# Mutations in a nanobody designed against a Magnetospirillum aldolase

The nanobody covered a largely helical surface of an aldolase from Magnetospirillum, where exposed hydrophobic side chains lay among acidic residues and arginines. All structures and changes in binding came from computational prediction, and none was tested experimentally.

Target sequence: MDGPATRHDAKFSHDQDRAFRARIRAVRALGQWAAGRLGLAGAEAESYARSLVETDFELPGDDDVIARLMADLPAGSVGAEEIRLKLLSLIAEEEAGS

Starting nanobody sequence: EVQLVESGGGLVQTGGSLRLSCTASGSISDFIVAGWYRQVPGTQYELVAGITSSGSLRYEDSVKGRFTISRDNAKNTLYLQMNSLKPEDTGMYYCAGFDFALDTGSWGQGTQVTVSS

Predicted starting complex, target first:
């Protein structure tokens, strides 16, 4: 019988905490980018970014966020793979900057 | 920055219940997302239950119908009611939240849950 997960590897817990914050910041940045393409600014852009963070939190993976942006942005202006790569780039930037 | 402290873990028999509490040093109403994560032995961290500032709820499939997340903004406390506990629920449980306006995240130190057969 395996013992409990221990107080876990301290490095592992720190990495999970960093990933948690980095993902939220990355999705907020993605939302600001999309809001700009929608012509939103100030409070409206922040509201859009907030709602995208909530969308990301509600279901696992990237698909719901990508689908949301594909539906919101002008048809043909960006592709789903472009959005996925943008999100991955933003996550990497947030993890490096933290 | 808001500090989070988990409590309520312990040893319980299969079929039992526990209520985890996560007390914040400041307001939790500013958290865009908040939730409970766990590390079950031999696995990665997983979101067990979460709640957004708009009130949307998310549960990991294996806990649906058994666990309930809630929050009490007046007490700055997030709860996880855990019913019908199983040995596979054994793990370290962490509270986490993110304050969107302050651009800061918080992750607690964890509380151990051990479910014996």
């Amino acid at each position: 019988m395996d013992g409990p997960a221990t107080r876990h590897d301290a490095k592992f817990s720190h990495d999970q905490d960093r990933a948690f914050r980095a993902r939220i910041r990355a999705v907020r940045a993605l939302g600001q980018w999309a809001a700009g393409r929608l012509g939103l600014a100030g409070a409206e852009a922040e509201s859009y970014a907030r709602s995208l963070v909530e969308t990301d939190f509600e279901l696992p993976g990237d698909d719901d966020v990508i689908a949301r942006l594909m539906a919101d942005l002008p048809a043909g202006s960006v592709g789903a793979e472009e959005i996925r790569l943008k999100l991955l780039s933003l996550i990497a930037e947030e993890e490096a900057g933290s | 920055e808001v500090q989070l402290v988990e409590s309520g873990g312990g040893l319980v028999q299969t079929g039992g219940s526990l209520r985890l509490s996560c007390t914040a040093s400041g307001s939790i109403s500013d958290f865009i997302v908040a939730g409970w994560y766990r590390q079950v032995p031999g696995t990665q961290y997983e979101l067990v239950a979460g709640i957004t500032s708009s009130g949307s709820l998310r549960y990991e499939d294996s806990v649906k119908g058994r666990f309930t997340i809630s929050r009490d903004n007046a007490k700055n406390t997030l709860y996880l009611q855990m019913n019908s506990l199983k040995p596979e629920d054994t793990g370290m449980y962490y509270c986490a939240g993110f304050d969107f306006a302050l651009d800061t995240g918080s992750w607690g130190q964890g509380t151990q849950v051990t479910v014996s057969s």

Residues were numbered sequentially along each chain, without an antibody numbering scheme. Each variant was compared with the parent sequence, meaning the best design up to that point.

## 1. I32V

The mutation I32V shortened a CDR1 side chain that rested against target R50, V53 and E54. The variant ranked higher and became the parent sequence. Valine kept these contacts, and binder S53 and S54 gained backbone hydrogen bonds to target E54. The smaller residue may have let CDR2 settle against the helix.

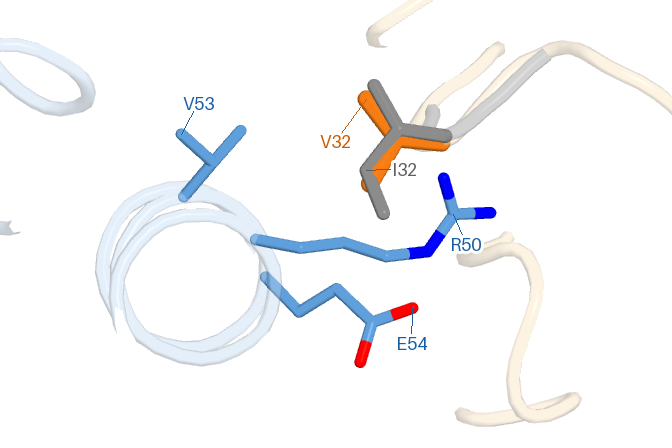
I32V is shown with target R50, V53 and E54, with the old side chain gray, the new one orange and target residues blue. Throughout, dashed lines are the polar contacts of just the one model drawn; the discussion ignores those that don't recur across predictions.

## 2. L102R

L102R placed a positive charge at a CDR3 position with no consistent target contact. The ranking was essentially unchanged, and the mutation was not kept. Arginine also found no steady partner, which probably explained its indifferent effect.

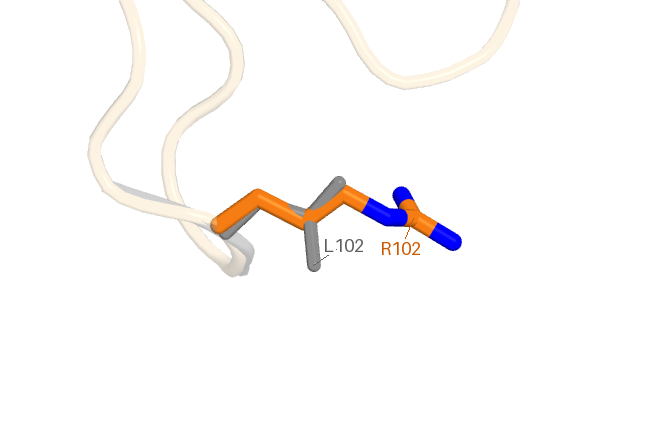
L102R is shown with no target residue near enough to draw.

## 3. S54G

S54G removed the side chain of a CDR2 serine that made a backbone hydrogen bond to target E54. This variant was expected to be a weaker binder and was dropped. The bond survived, so the cost may have come from added loop flexibility.

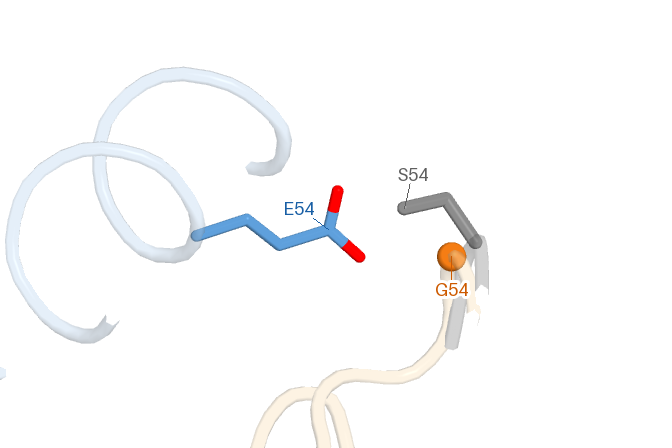
S54G is shown with target E54.

## 4. S53D

Binder S53 in CDR2, which hydrogen-bonded to target R50 and E54, was changed to aspartate. The variant ranked lower, and serine stayed. Aspartate formed a salt bridge with R50 but sat close to the negative E54. Repulsion and lost hydrogen bonds probably outweighed the new pairing.

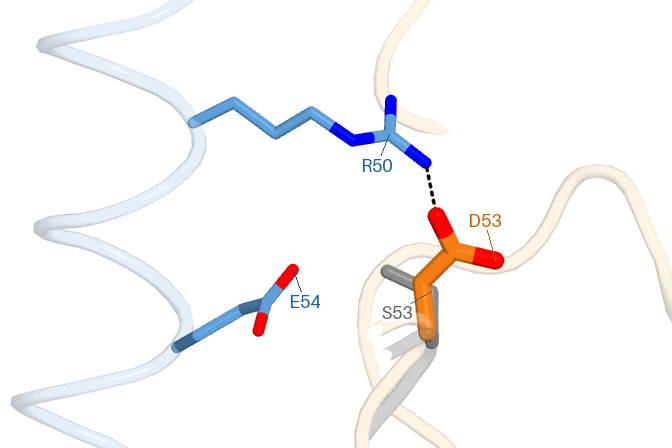
S53D is shown with target R50 and E54.

## 5. T52V and S56G

These mutations altered CDR2, where T52 lay against target E54 and S56 hydrogen-bonded to target E58. Together they gave a stronger predicted binder, the new parent sequence. V52 contacted E54, F57 and E58, while G56 only grazed E58. Replacing a hydroxyl with a methyl group plausibly suited the aromatic F57, although neither mutation was tested alone.

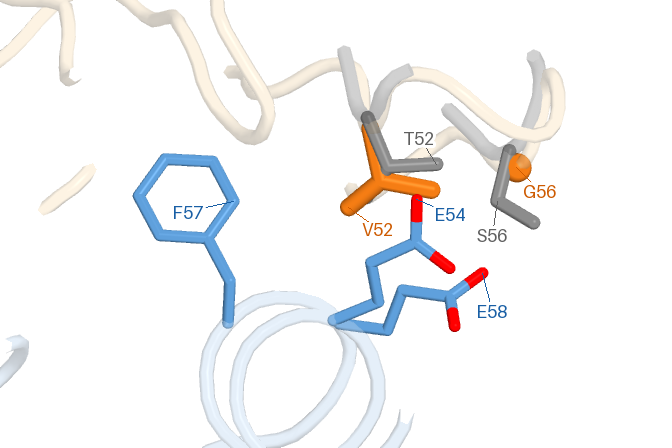
T52V and S56G are shown with target E54, F57 and E58.

## 6. S106D

S106D introduced an acid in CDR3, where serine had only brushed target D17 and F20. It ranked below the parent sequence and was discarded. The new carboxylate lay near D17, making charge repulsion the likely cause.

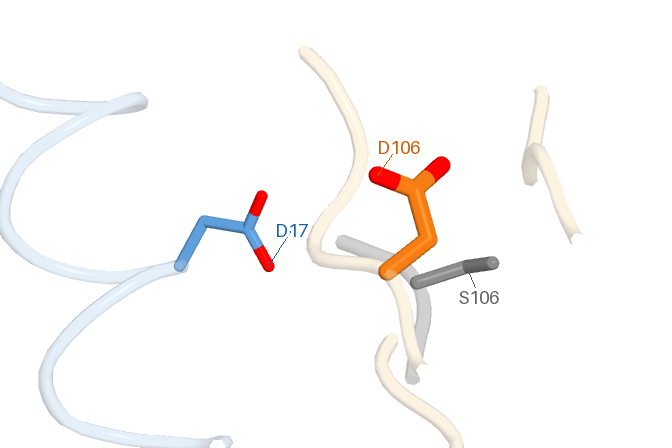
S106D is shown with target D17.

## 7. V52L and S53G

V52L enlarged the side chain touching target E54, F57 and E58, while S53G removed the hydroxyl bonded to target R50 and E54. Weaker binding was predicted, and neither was retained. Leucine kept valine's partners, but glycine held only the backbone bond to E54, and binder R58 lost its hydrogen bond to the target F57 backbone. These losses may have mattered, though the mutations' effects could not be separated.

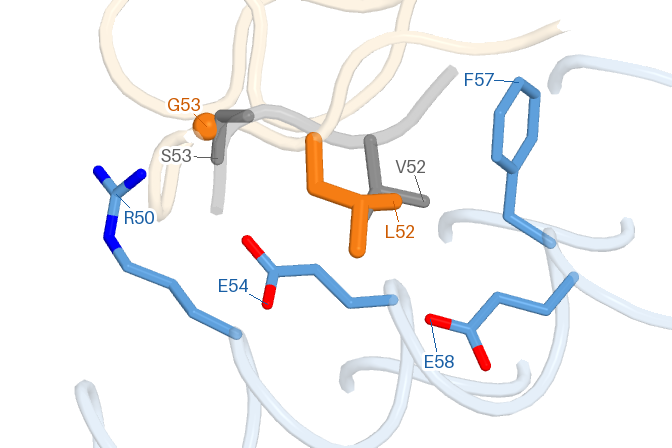
V52L and S53G are shown with target R50, E54, F57 and E58.

## 8. V32Q

V32Q put a longer, polar residue in place of the valine nestled against target R50, V53 and E54. The variant ranked far lower and was set aside. Glutamine lost V53 and scarcely reached the others, while binder S53 and S54 lost hydrogen bonds. A compact hydrophobic residue here apparently supported CDR2 as well.

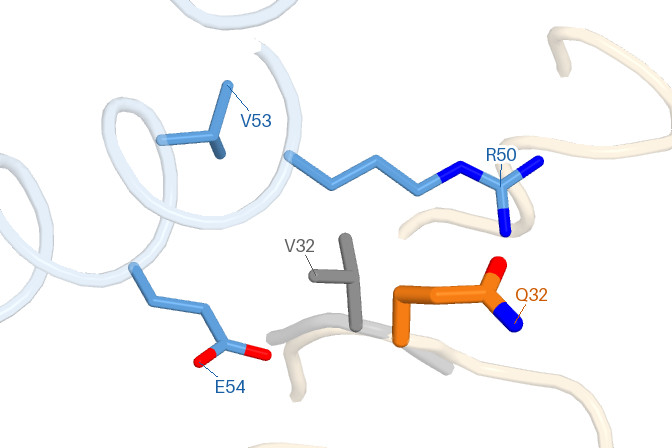
V32Q is shown with target R50, V53 and E54.

## 9. F98L and S106Y

In CDR3, F98L replaced a ring lying across target F20, R21, I24 and R25, and S106Y enlarged a residue just touching target D17 and F20. The pair was expected to bind much more weakly and was not kept. No reliable bound arrangement emerged, so lost aromatic packing and crowding by tyrosine both remained possible explanations.

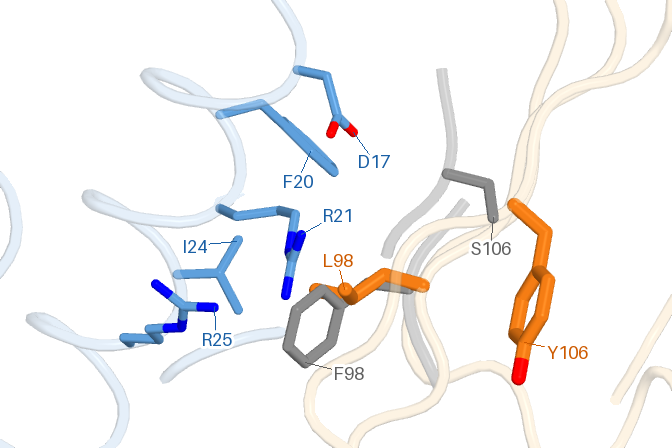
F98L and S106Y are shown with target D17, F20, R21, I24 and R25.

## 10. S54G

S54G was tried in the updated parent sequence, where serine made both side-chain and backbone hydrogen bonds to target E54. It again ranked lower and was dropped. Only the backbone bond remained, suggesting that the missing hydroxyl added to any cost of flexibility.

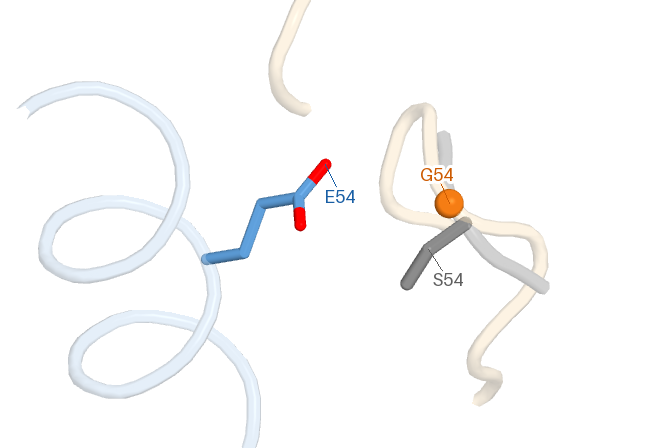
S54G is shown with target E54.

## 11. G97E

G97E added a charged side chain to a CDR3 glycine at the edge of contact with target F20. The ranking fell sharply, and glycine stayed. The complex could not be modelled confidently, but glutamate may have been too bulky or too polar for this site.

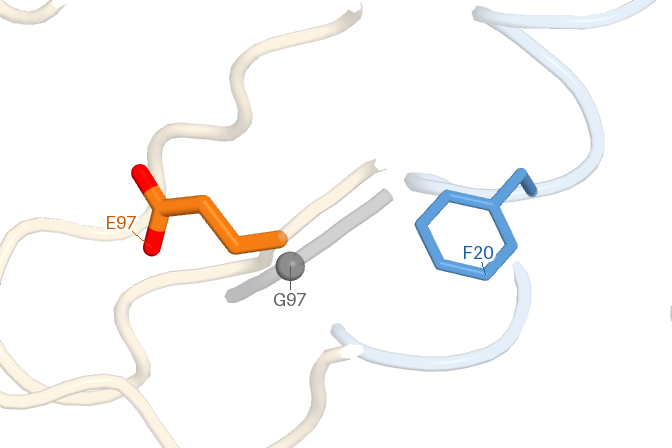
G97E is shown with target F20.

## 12. S53N

S53N substituted a neutral amide for the serine hydrogen-bonded to target R50 and E54. A weaker binder was predicted, and the parent sequence stood. Asparagine made none of those bonds and hardly touched E54, suggesting that serine's size mattered as well as its polarity.

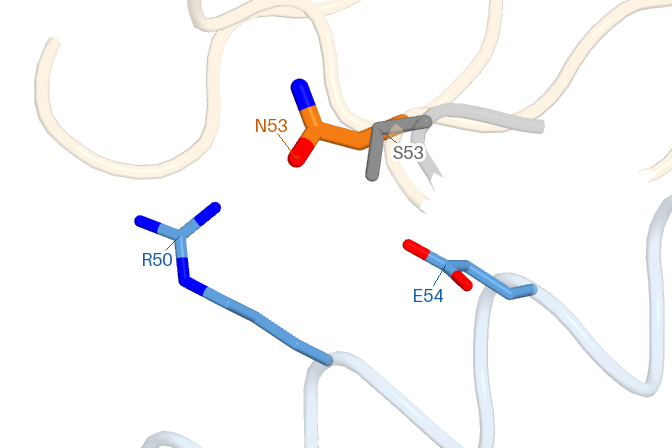
S53N is shown with target R50 and E54.

## 13. V32I

V32I restored the starting residue at the position facing target R50, V53 and E54. The reversion ranked lower, so valine remained. Isoleucine touched the same residues, but binder S53 lost its hydrogen bond to R50, consistent with the extra bulk disturbing CDR2.

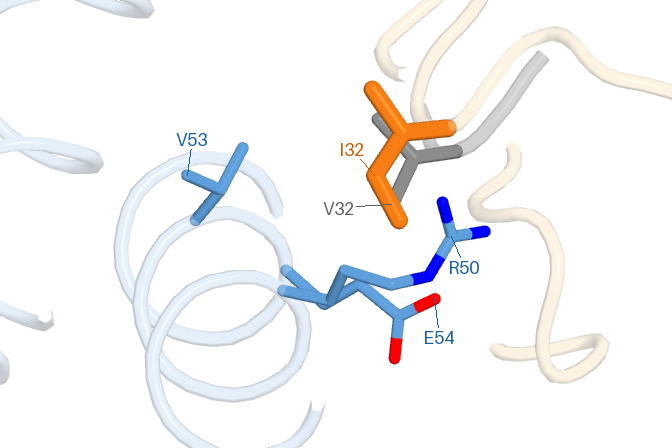
V32I is shown with target R50, V53 and E54.

## 14. G50L

G50L added a hydrophobic side chain in CDR2, where glycine had grazed target F57. The variant was expected to bind more weakly and was discarded. Leucine packed against F57, but framework L47 lost that contact and framework Y37 lost target F20. The added bulk seemed to displace existing packing.

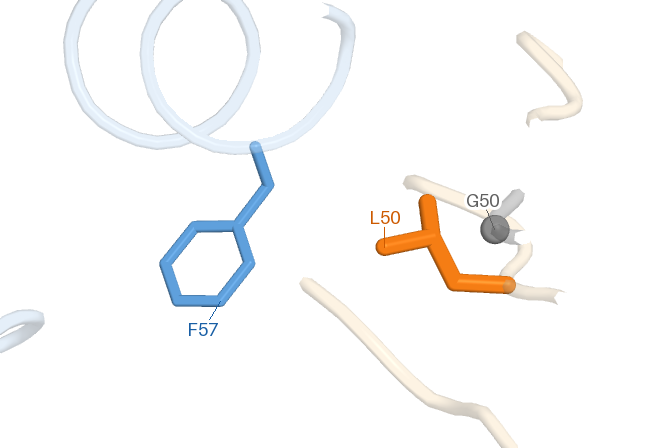
G50L is shown with target F57.

## 15. G105S

G105S gave a hydroxyl to a CDR3 position that had lightly touched target R21. This variant ranked higher and became the parent sequence. Serine contacted target F20 and R21 and hydrogen-bonded to target D17, as binder W107 now did too. These gains apparently outweighed the contacts that binder F98 and F100 lost with target R25 and V53, respectively.

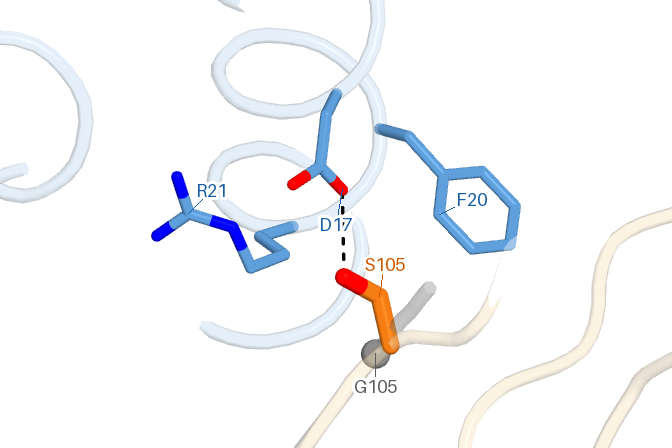
G105S is shown with target D17, F20 and R21.

## 16. F98Y

F98Y added a hydroxyl to the CDR3 ring resting on target F20, R21 and I24. Predicted binding was about the same, and phenylalanine was retained. Tyrosine lost R21 but kept F20 and I24, suggesting that either ring could cover this hydrophobic patch.

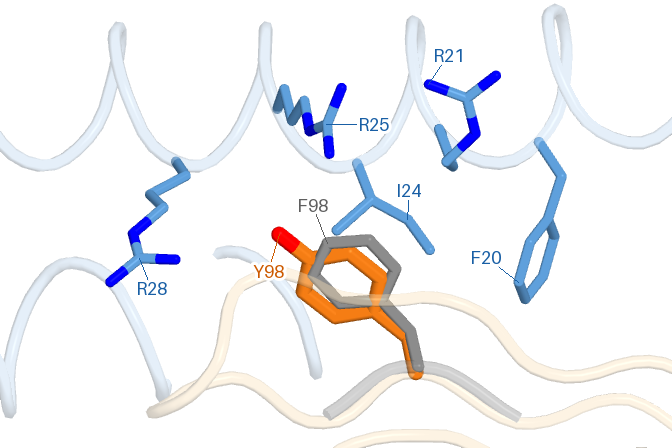
F98Y is shown with target F20, R21, I24, R25 and R28.

## 17. A34F and D103E

A34F enlarged a CDR1 residue that skimmed target F57, while D103E lengthened the CDR3 acid salt-bridged to target R25 and R28. The variant ranked level with the parent sequence and was not adopted. F34 made no consistent target contact. E103 kept the R28 salt bridge and traded the one with R25 for more packing, so the changes may have offset each other.

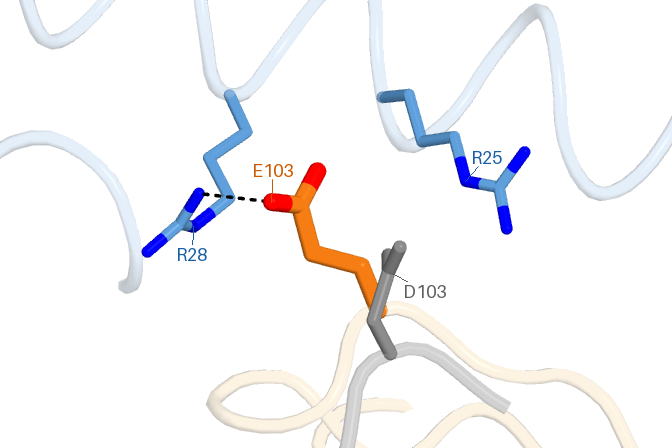
D103E is shown with target R25 and R28.

## Final design and target preferences

The best design carried I32V, T52V, S56G and G105S. It ranked far above the starting nanobody, and its interface was predicted with confidence.

Final nanobody sequence: EVQLVESGGGLVQTGGSLRLSCTASGSISDFVVAGWYRQVPGTQYELVAGIVSSGGLRYEDSVKGRFTISRDNAKNTLYLQMNSLKPEDTGMYYCAGFDFALDTSSWGQGTQVTVSS

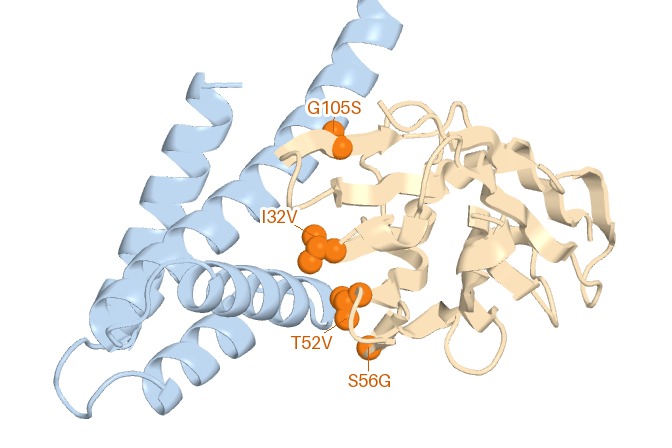
The final complex is shown with the target pale blue, the binder pale orange and the side chains that differ from the start as orange spheres.

The predictions favored hydrophobic cover for target F20, I24 and F57. Binder Y37, A96, F98 and W107 gathered around F20, with either phenylalanine or tyrosine acceptable at position 98. Binder V33, L47 and V52 met F57, with V52 favored in combination with G56. Against target R50, V53 and E54, valine was preferred at binder position 32.

Small hydroxyl side chains were favored beside the target's acids: binder S53 and S54 at E54, and S105 at D17. An acid at binder position 103 paired with the target's R25 and R28 patch, while binder F100 packed between R28 and R50 and binder R58 bonded to the F57 backbone.

The predictions disfavored acids near target D17 or E54, longer side chains at binder position 32, and loss of the serines at 53 and 54. They also argued against leucine at 50 and glutamate at 97, where glycine was preferred.